Mutations in a minibinder against a Bradyrhizobium ClpX-type ZB domain-containing protein

Target sequence: MKLPEIIRAAIQLSQANRTITFDQLNGLIETEKLEPEDIESLFAALRDAGINIVEAMNASPEVACSFCGKREPEILQLIAGAGGFICNECVQLCVGIIATQNPDWLDQHRQFLTTLPLEPKS

Starting binder sequence: NSRLERRIRFFETLAELAEKFDEDASEIVLEYKEVFERFYREASSEEEVEFVFMLMMRQIRELFREVIEENQ

The two are predicted to dock like this:
């Protein structure tokens, strides 16, 4: 769906009370590639239309990655913490971040992996 | 503002990592950071800020998937 179509859909969803929920908005955009300018334009358009973004009053908590918002089956696995979840893909990104800033940690991480009782792929 | 500062540093760290794969990817991450800074000033709620941050992380993660595949 292209950005103008997304904006029109959001306006249409909000017409009863000038509000849209985060879940409704996410449903319009979750499969879309949004460049930095697209995100800025989307929220500027919502603001210009007087649309407020709110949480649903009686929505149940959704099990989704607290970092990127994706759910199974879009990702392989979610790992639960005290206040949220992280997906396997965000774990990989976090490993990259830590390794970039801590080269000694990367060596330790590689060593840790060799200690795991994992089956090698053949 | 420590929360804003942590998020800005996170973008900067992601840009540093992206640069190891592709300079253009690093520039894109920095563009997300700049948009986030502008959005932070205009946002009406912390929930809105959290949503935009998560949305940008989703885009950046997809960017990393693409550049990693291109370098393998």
């Amino acid at each position: 769906m292209k950005l103008p179509e997304i904006i029109r859909a959001a306006i249409q969803l909000s017409q009863a009370n000038r509000t849209i929920t985060f879940d409704q908005l996410n449903g319009l955009i979750e499969t879309e590639k949004l460049e930095p300018e697209d995100i800025e334009s989307l929220f500027a358009a919502l603001r210009d239309a007087g649309i407020n973004i709110v949480e649903a009053m009686n929505a149940s908590p959704e099990v989704a990655c607290s970092f990127c918002g994706k759910r199974e089956p879009e990702i392989l696995q979610l790992i639960a913490g005290a206040g949220g979840f992280i997906c396997n893909e965000c774990v990989q990104l976090c490993v990259g971040i830590i390794a970039t800033q801590n080269p000694d940690w990367l060596d330790q991480h590689r060593q840790f992996l060799t200690t795991l009782p994992l089956e090698p792929k053949s | 503002n420590s929360r804003l500062e942590r998020r800005i540093r996170f973008f900067e760290t992601l840009a540093e990592l992206a640069e190891k794969f592709d300079e253009d990817a690093s520039e894109i991450v920095l563009e997300y950071k700049e948009v986030f800074e502008r959005f932070y000033r205009e946002a009406s709620s912390e929930e809105e800020v959290e949503f935009v941050f998560m949305l940008m992380m989703r885009q950046i993660r997809e960017l990393f998937r693409e550049v990693i595949e291109e370098n393998q």

All structures and binding outcomes described here come from computation, and none has been measured.

1. The first candidate carries the binder mutation L17→H, and its predicted affinity is essentially unchanged. L17, in helix 1, rests against target G96, whereas histidine finds no lasting partner. The leucine contact seems to contribute little, and the starting design remains the reference.

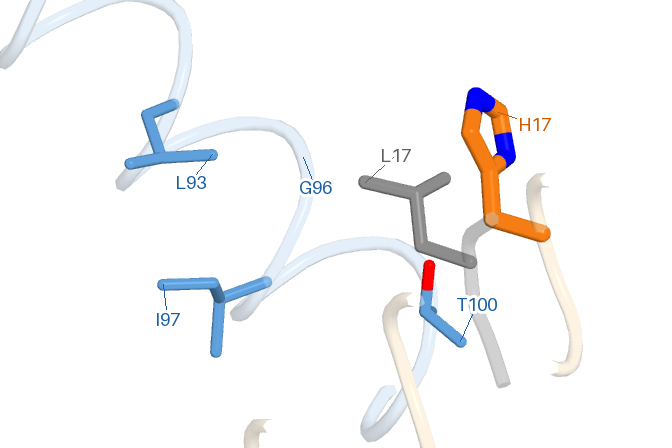
L17→H near target L93, G96, I97 and T100, with the old side chain gray, the new one orange and target residues blue. Only one of the repeated predictions is pictured each time, with dashes for its possible hydrogen bonds; the text goes by what most predictions agree on, which may be fewer bonds.

2. Together, R38→Y, F39→I and M56→Y are predicted to destabilize the complex. In the reference, R38 forms a salt bridge with target E40, while F39 and M56 lie against target F43 and I39. Tyrosine cannot supply the charge, and both hydrophobic side chains change shape, but the candidate cannot be placed reliably, so the cause is uncertain.

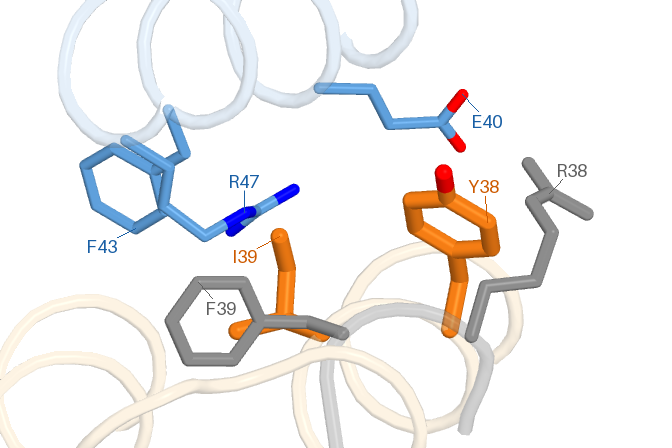
F39→I and R38→Y beside target E40, F43 and R47.

3. With Q59→V and E66→R in helix 3, predicted affinity is lower. Q59 hydrogen-bonds to the backbone of target L34, and E66 pairs with target K33. Valine has no side-chain donor and arginine would face a like charge. Either could matter, although no dependable structure emerges to show it.

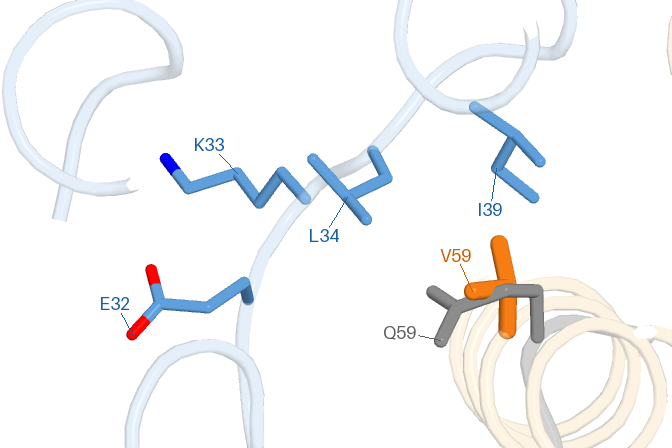
Q59→V with target E32, K33, L34 and I39.

4. E62→F leaves predicted affinity about where it was. The glutamate pairs with target K70 but also sits near the like charge of target E89, and phenylalanine only grazes target E32, K33 and K70. Losing an attraction and a repulsion together may roughly cancel. Binder E16 gains a hydrogen bond to target Q101, but the reference stays the same.

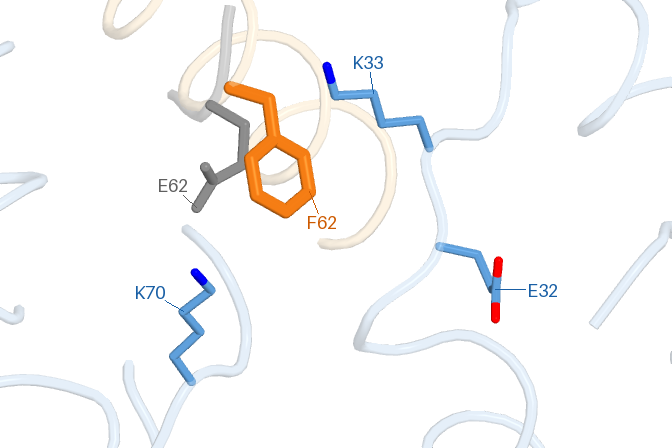
E62→F near target E32, K33 and K70.

5. The helix 2 mutations Y32→F, V35→K and R38→N lower predicted affinity. Y32 hydrogen-bonds to the backbone of target L34 and lies along E35, P36 and I39, V35 meets target P36 and E40, and R38 pairs with that glutamate. The candidate gives up the hydroxyl and the arginine and puts a charge in place of a compact hydrophobe. Its binding mode is too uncertain to separate these effects.

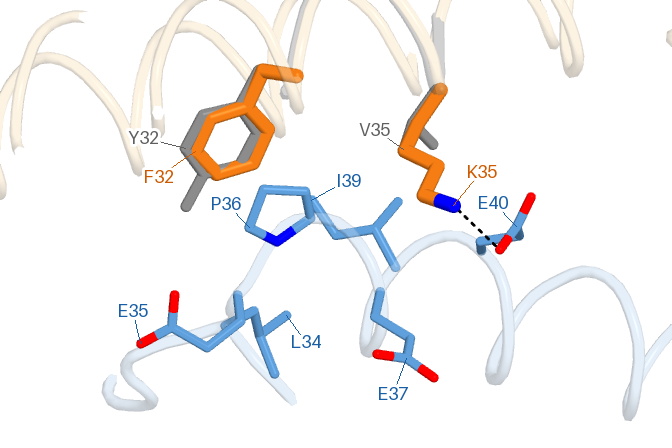
Y32→F and V35→K along target L34, E35, P36, E37, I39 and E40.

6. E16→R with L17→F is predicted to stabilize the complex. Position 16 trades its contact with target T100 for a glancing one with Q101. Where leucine reached only target G96, F17 spreads across L93, G96, I97 and T100. Glycine leaves room on a helix surface that a flat ring can fill, so F17 is the likelier contributor, though it is not isolated here. This candidate becomes the reference.

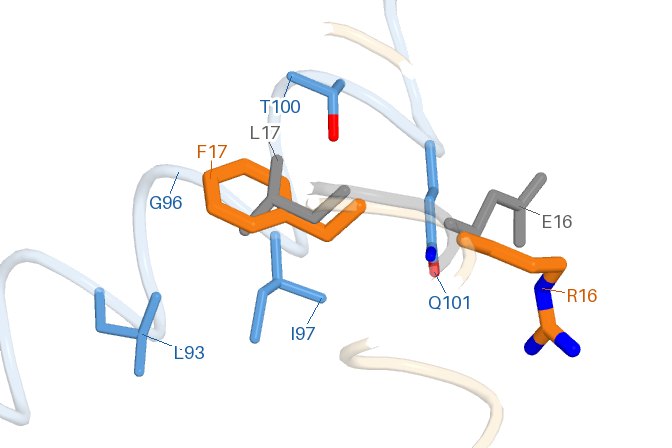
L17→F and E16→R against target L93, G96, I97, T100 and Q101.

7. Predicted affinity is lower for E42→A with F51→A. E42 lies against target R47, which alanine hardly reaches. F51, in helix 3, fills a largely hydrophobic patch formed by target F22, L25, N26, I29 and F43, whereas A51 meets only F43 and I53. Binder M54 and L55 pick up contact with F22, but apparently cannot make up for the paired truncations.

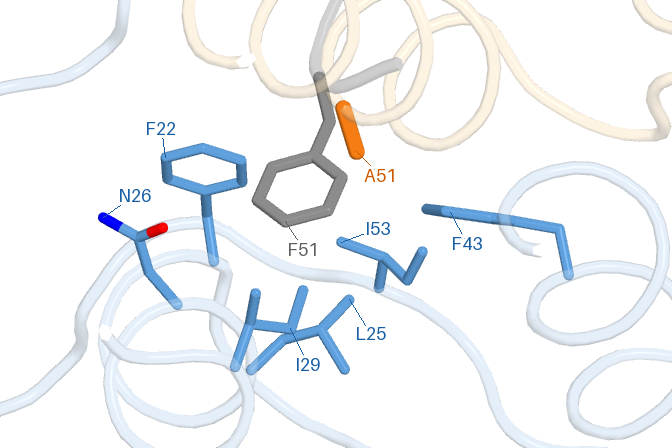
F51→A among target F22, L25, N26, I29, F43 and I53.

8. Combining V35→T, F39→Y and E42→P is predicted to destabilize the complex. T35 still meets target P36 and E40, and Y39 still meets F43, but P42 only brushes R47. Binder E48 now pairs with that arginine, while F51 and L55 lose target I29 and L34, respectively. Proline may disturb helix 2, and the added hydroxyls may be costly to bury.

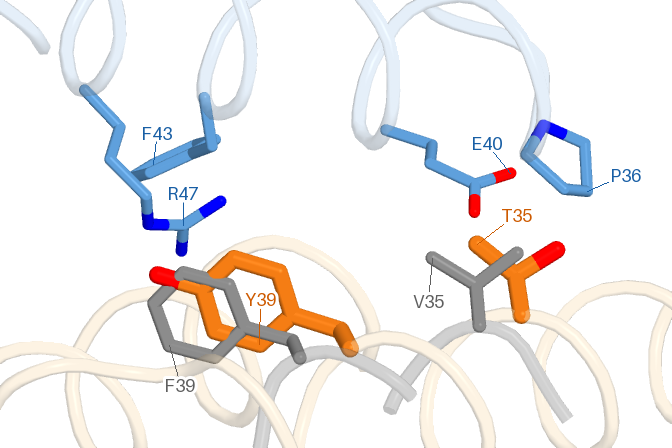
V35→T and F39→Y beside target P36, E40, F43 and R47.

9. The candidate with F17→L, F51→A and L55→I has lower predicted affinity. L17 no longer reaches target L93, and A51 lets go of target L25, N26 and I29. I55 gains target L25 and F43 but loses L34, and binder R58 loses its hydrogen bonds to target N26 and the C68 backbone. Removing aromatic bulk at separate sites plausibly loosens the fit.

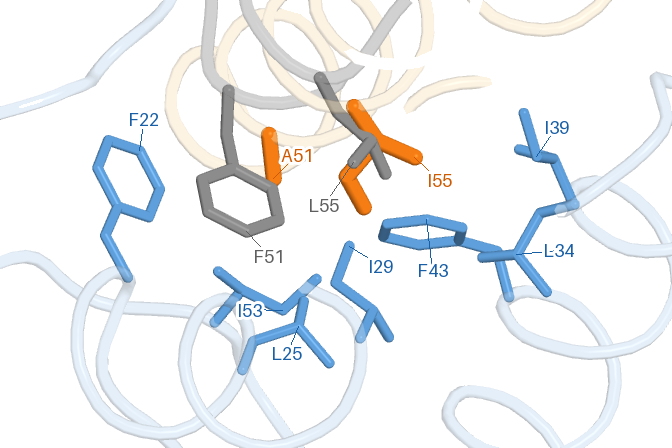
F51→A and L55→I with target F22, L25, I29, L34, I39, F43 and I53.

10. L14→F, V35→T and E42→N are predicted to destabilize the complex severely. In the reference, L14 lightly touches target L93 and I97, V35 meets target P36 and E40, and E42 lies against target R47. Added bulk at 14, polarity at 35 or lost charge at 42 could be responsible, but the modelled arrangement is not trustworthy enough to say.

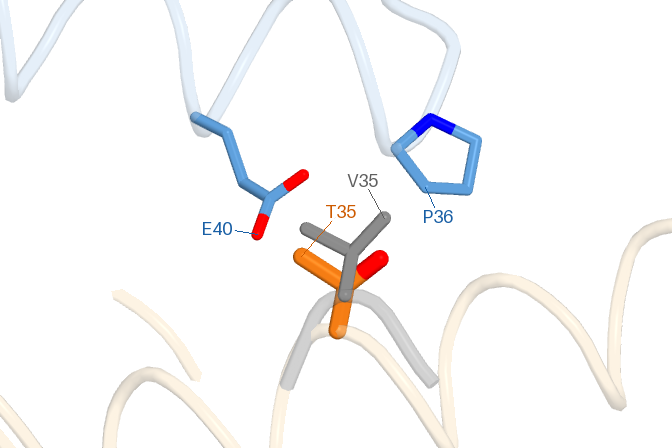
V35→T next to target P36 and E40.

11. Shortening two side chains, F10→A and V52→A, gives lower predicted affinity. Position 10 loses its light contact with target I97, while A52 still touches target F43. Binder F17 and R61 also slip off target L93 and E89, respectively. The direct losses are small, so the original residues may also help hold the binder's helices in position.

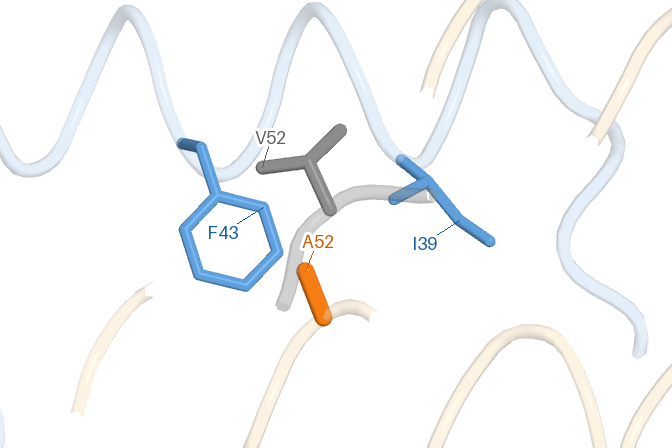
V52→A near target I39 and F43.

12. Predicted affinity is higher with the single mutation F17→Y. Tyrosine covers the same target residues as phenylalanine: L93, G96, I97 and T100. Its hydroxyl may suit a partly exposed site, but the contacts do not explain the gain. Y17 is carried forward with R16 in the new reference.

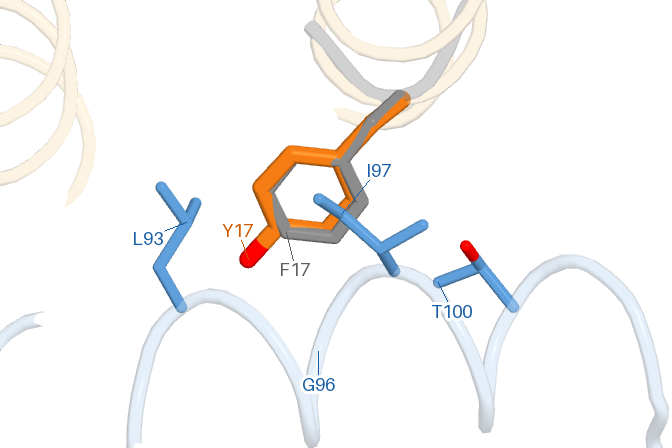
F17→Y over target L93, G96, I97 and T100.

13. R16→L, E48→D and R58→Y make predicted affinity much lower. R16 only skims target Q101, and E48 lies against target F22. R58 does more, hydrogen-bonding to target N26 and the backbone of C68 while lying along K70. A rigid tyrosine would struggle to reproduce this, but with no reliable structure and other mutations present, that remains a conjecture.

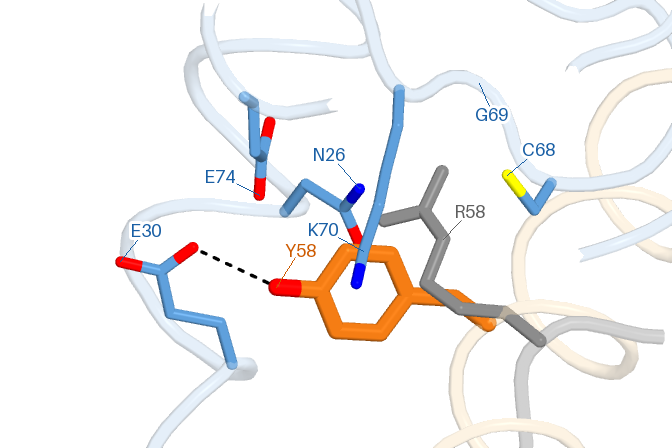
R58→Y near target N26, E30, C68, G69, K70 and E74.

14. On its own, L14→W is predicted to destabilize the complex strongly. Tryptophan keeps leucine's contacts with target L93 and I97 and adds F67, so lost contacts are not the explanation. Since phenylalanine here was also part of a poor candidate, a large ring may force an unfavorable seating of helix 1.

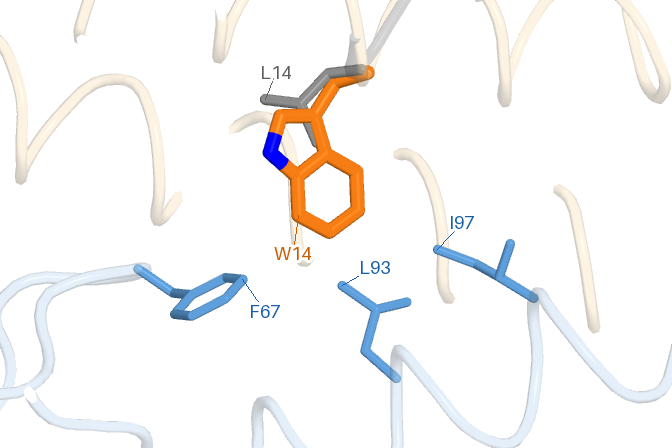
L14→W with target F67, L93 and I97, the old binder laid onto the new pose.

15. Predicted affinity is far lower with F10→M, L55→I and R61→Q. M10 has only a weak hold on target I97, and I55 exchanges target L34 for F43. R61 forms a salt bridge with target E89 and touches C68 and C90, though it lies near the positive K70. Q61 hydrogen-bonds to K70 and still touches E89, without the charge pairing. Binder Y17 also loses target L93 and I97, suggesting that the damage is spread out.

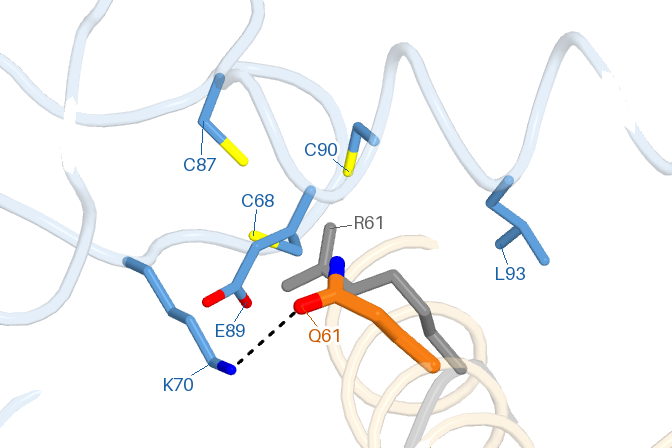
R61→Q among target C68, K70, C87, E89, C90 and L93.

16. R61→I alone also gives much lower predicted affinity. Isoleucine meets target L93 but gives up the E89 salt bridge and the contacts with C68 and C90. Binder E62 now pairs with target K70, while sitting close to the like-charged E89. In this setting, hydrophobic contact with L93 seems a poor substitute for what arginine provides.

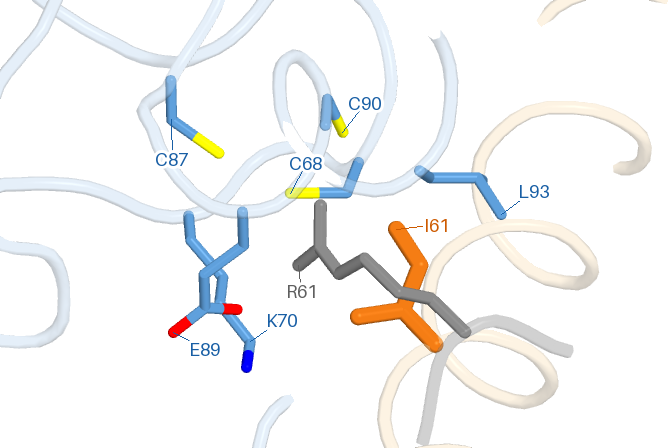
R61→I near target C68, K70, C87, E89, C90 and L93.

17. A large predicted destabilization follows I28→T, E42→M and R61→Q. Position 28 stays marginal to target P36. M42 cannot keep the salt bridge to target R47, and Q61 drops the one to target E89, although it touches C68 and hydrogen-bonds to K70. Binder L14, Y17 and F51 also lose target L93, T100 and I29, respectively. Weaker charge pairing and looser packing may both contribute.

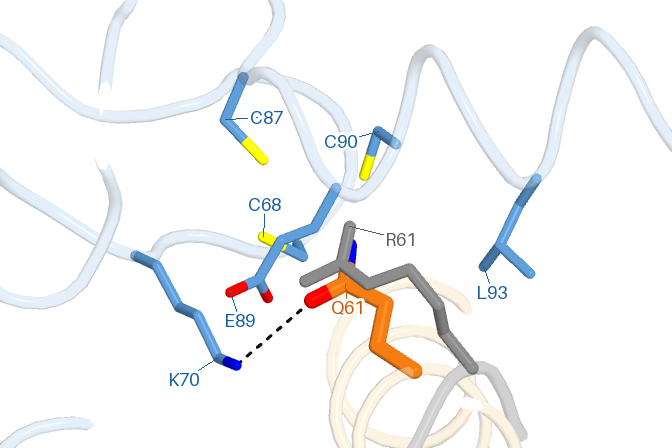
R61→Q with target C68, K70, C87, E89, C90 and L93.

18. E42→A and F51→A, now made on the Y17 reference, lower predicted affinity sharply. The salt bridge from position 42 to target R47 gives way to a hydrogen bond from the binder backbone, and binder E48 pairs with R47 instead. A51 again meets only target F43 and I53, while binder L55 leaves L34 and I39 for F22. With R47 still paired, the missing ring seems the likelier cause, though it is never tested alone.

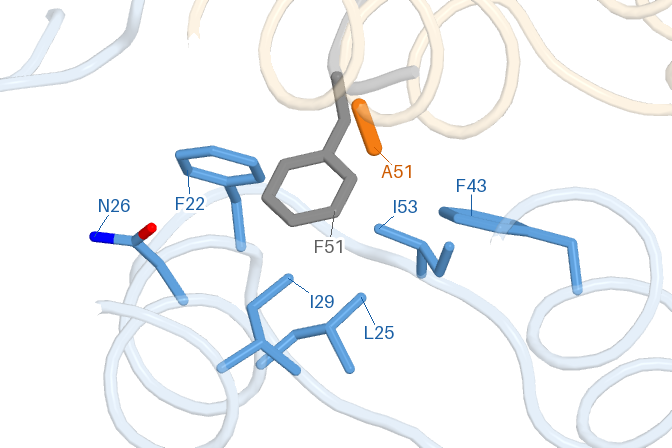
F51→A within the patch of target F22, L25, N26, I29, F43 and I53.

19. T13→D, M54→N and R61→I together are predicted to stabilize the complex. T13 only grazed target I97 and Q101, whereas D13 rests on I97 and accepts a hydrogen bond from Q101. N54 adds target F67 to methionine's contact with C68, and I61 touches C68 without the E89 salt bridge. Binder K20 and M57 gain target T100 and C68, respectively, although Y17 loses L93, I97 and T100. Because R61→I alone was strongly unfavorable, D13, N54 or both probably compensate for it or change how it sits. This candidate becomes the reference.

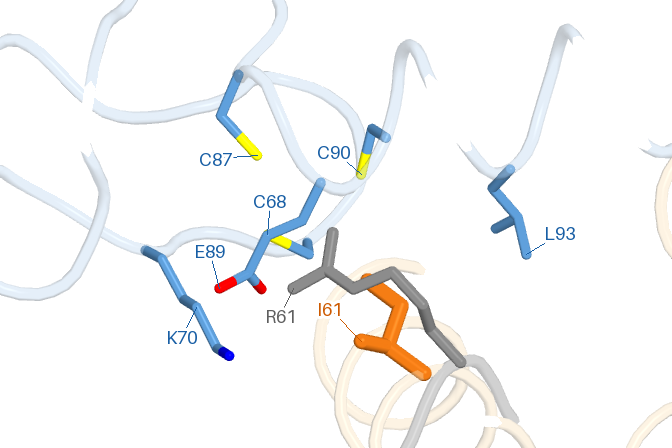
R61→I beside target C68, K70, C87, E89, C90 and L93.

The best design overall is that last reference, which carries T13→D, E16→R, L17→Y, M54→N and R61→I. Its predicted affinity is far higher than that of the starting design, and its interface is modelled with confidence.

Final binder sequence: NSRLERRIRFFEDLARYAEKFDEDASEIVLEYKEVFERFYREASSEEEVEFVFNLMMRQIIELFREVIEENQ

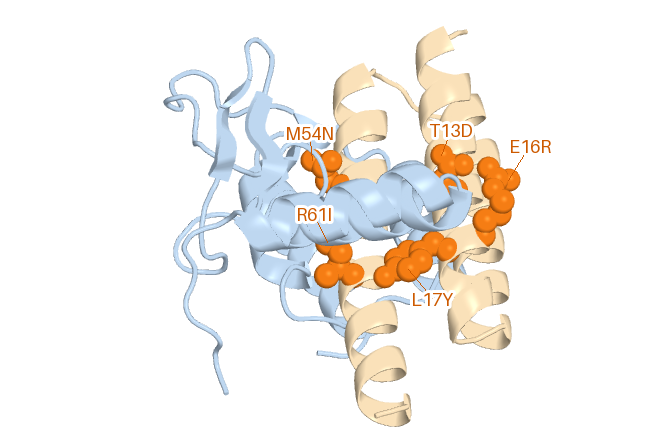
The final complex, with the target pale blue, the binder pale orange and side chains that differ from the start as orange spheres.

The predictions favor a hydrophobic center, with a large ring at binder position 51 against target F22, L25, I29 and F43, supported by F39, V52, L55 and M56. Along the target helix from L93 to Q101, they favor leucine at binder position 14 and an aromatic residue, preferably tyrosine, at 17, although that ring retains only G96 in the final model. Around the center, the favored design keeps binder Y32 and Q59 hydrogen-bonded to the target L34 backbone, and pairs binder R38, R58, R65 and E66 with target E40, E74, E89 and K33, respectively. Support for the central and polar positions comes from modelled contacts and combined mutations, so their individual importance is uncertain.

The predictions argue against tryptophan at 14, against shrinking F51 and against removing several polar partners at once. At position 61 they favor keeping arginine unless isoleucine arrives together with D13 and N54, so those mutations are best treated as a set.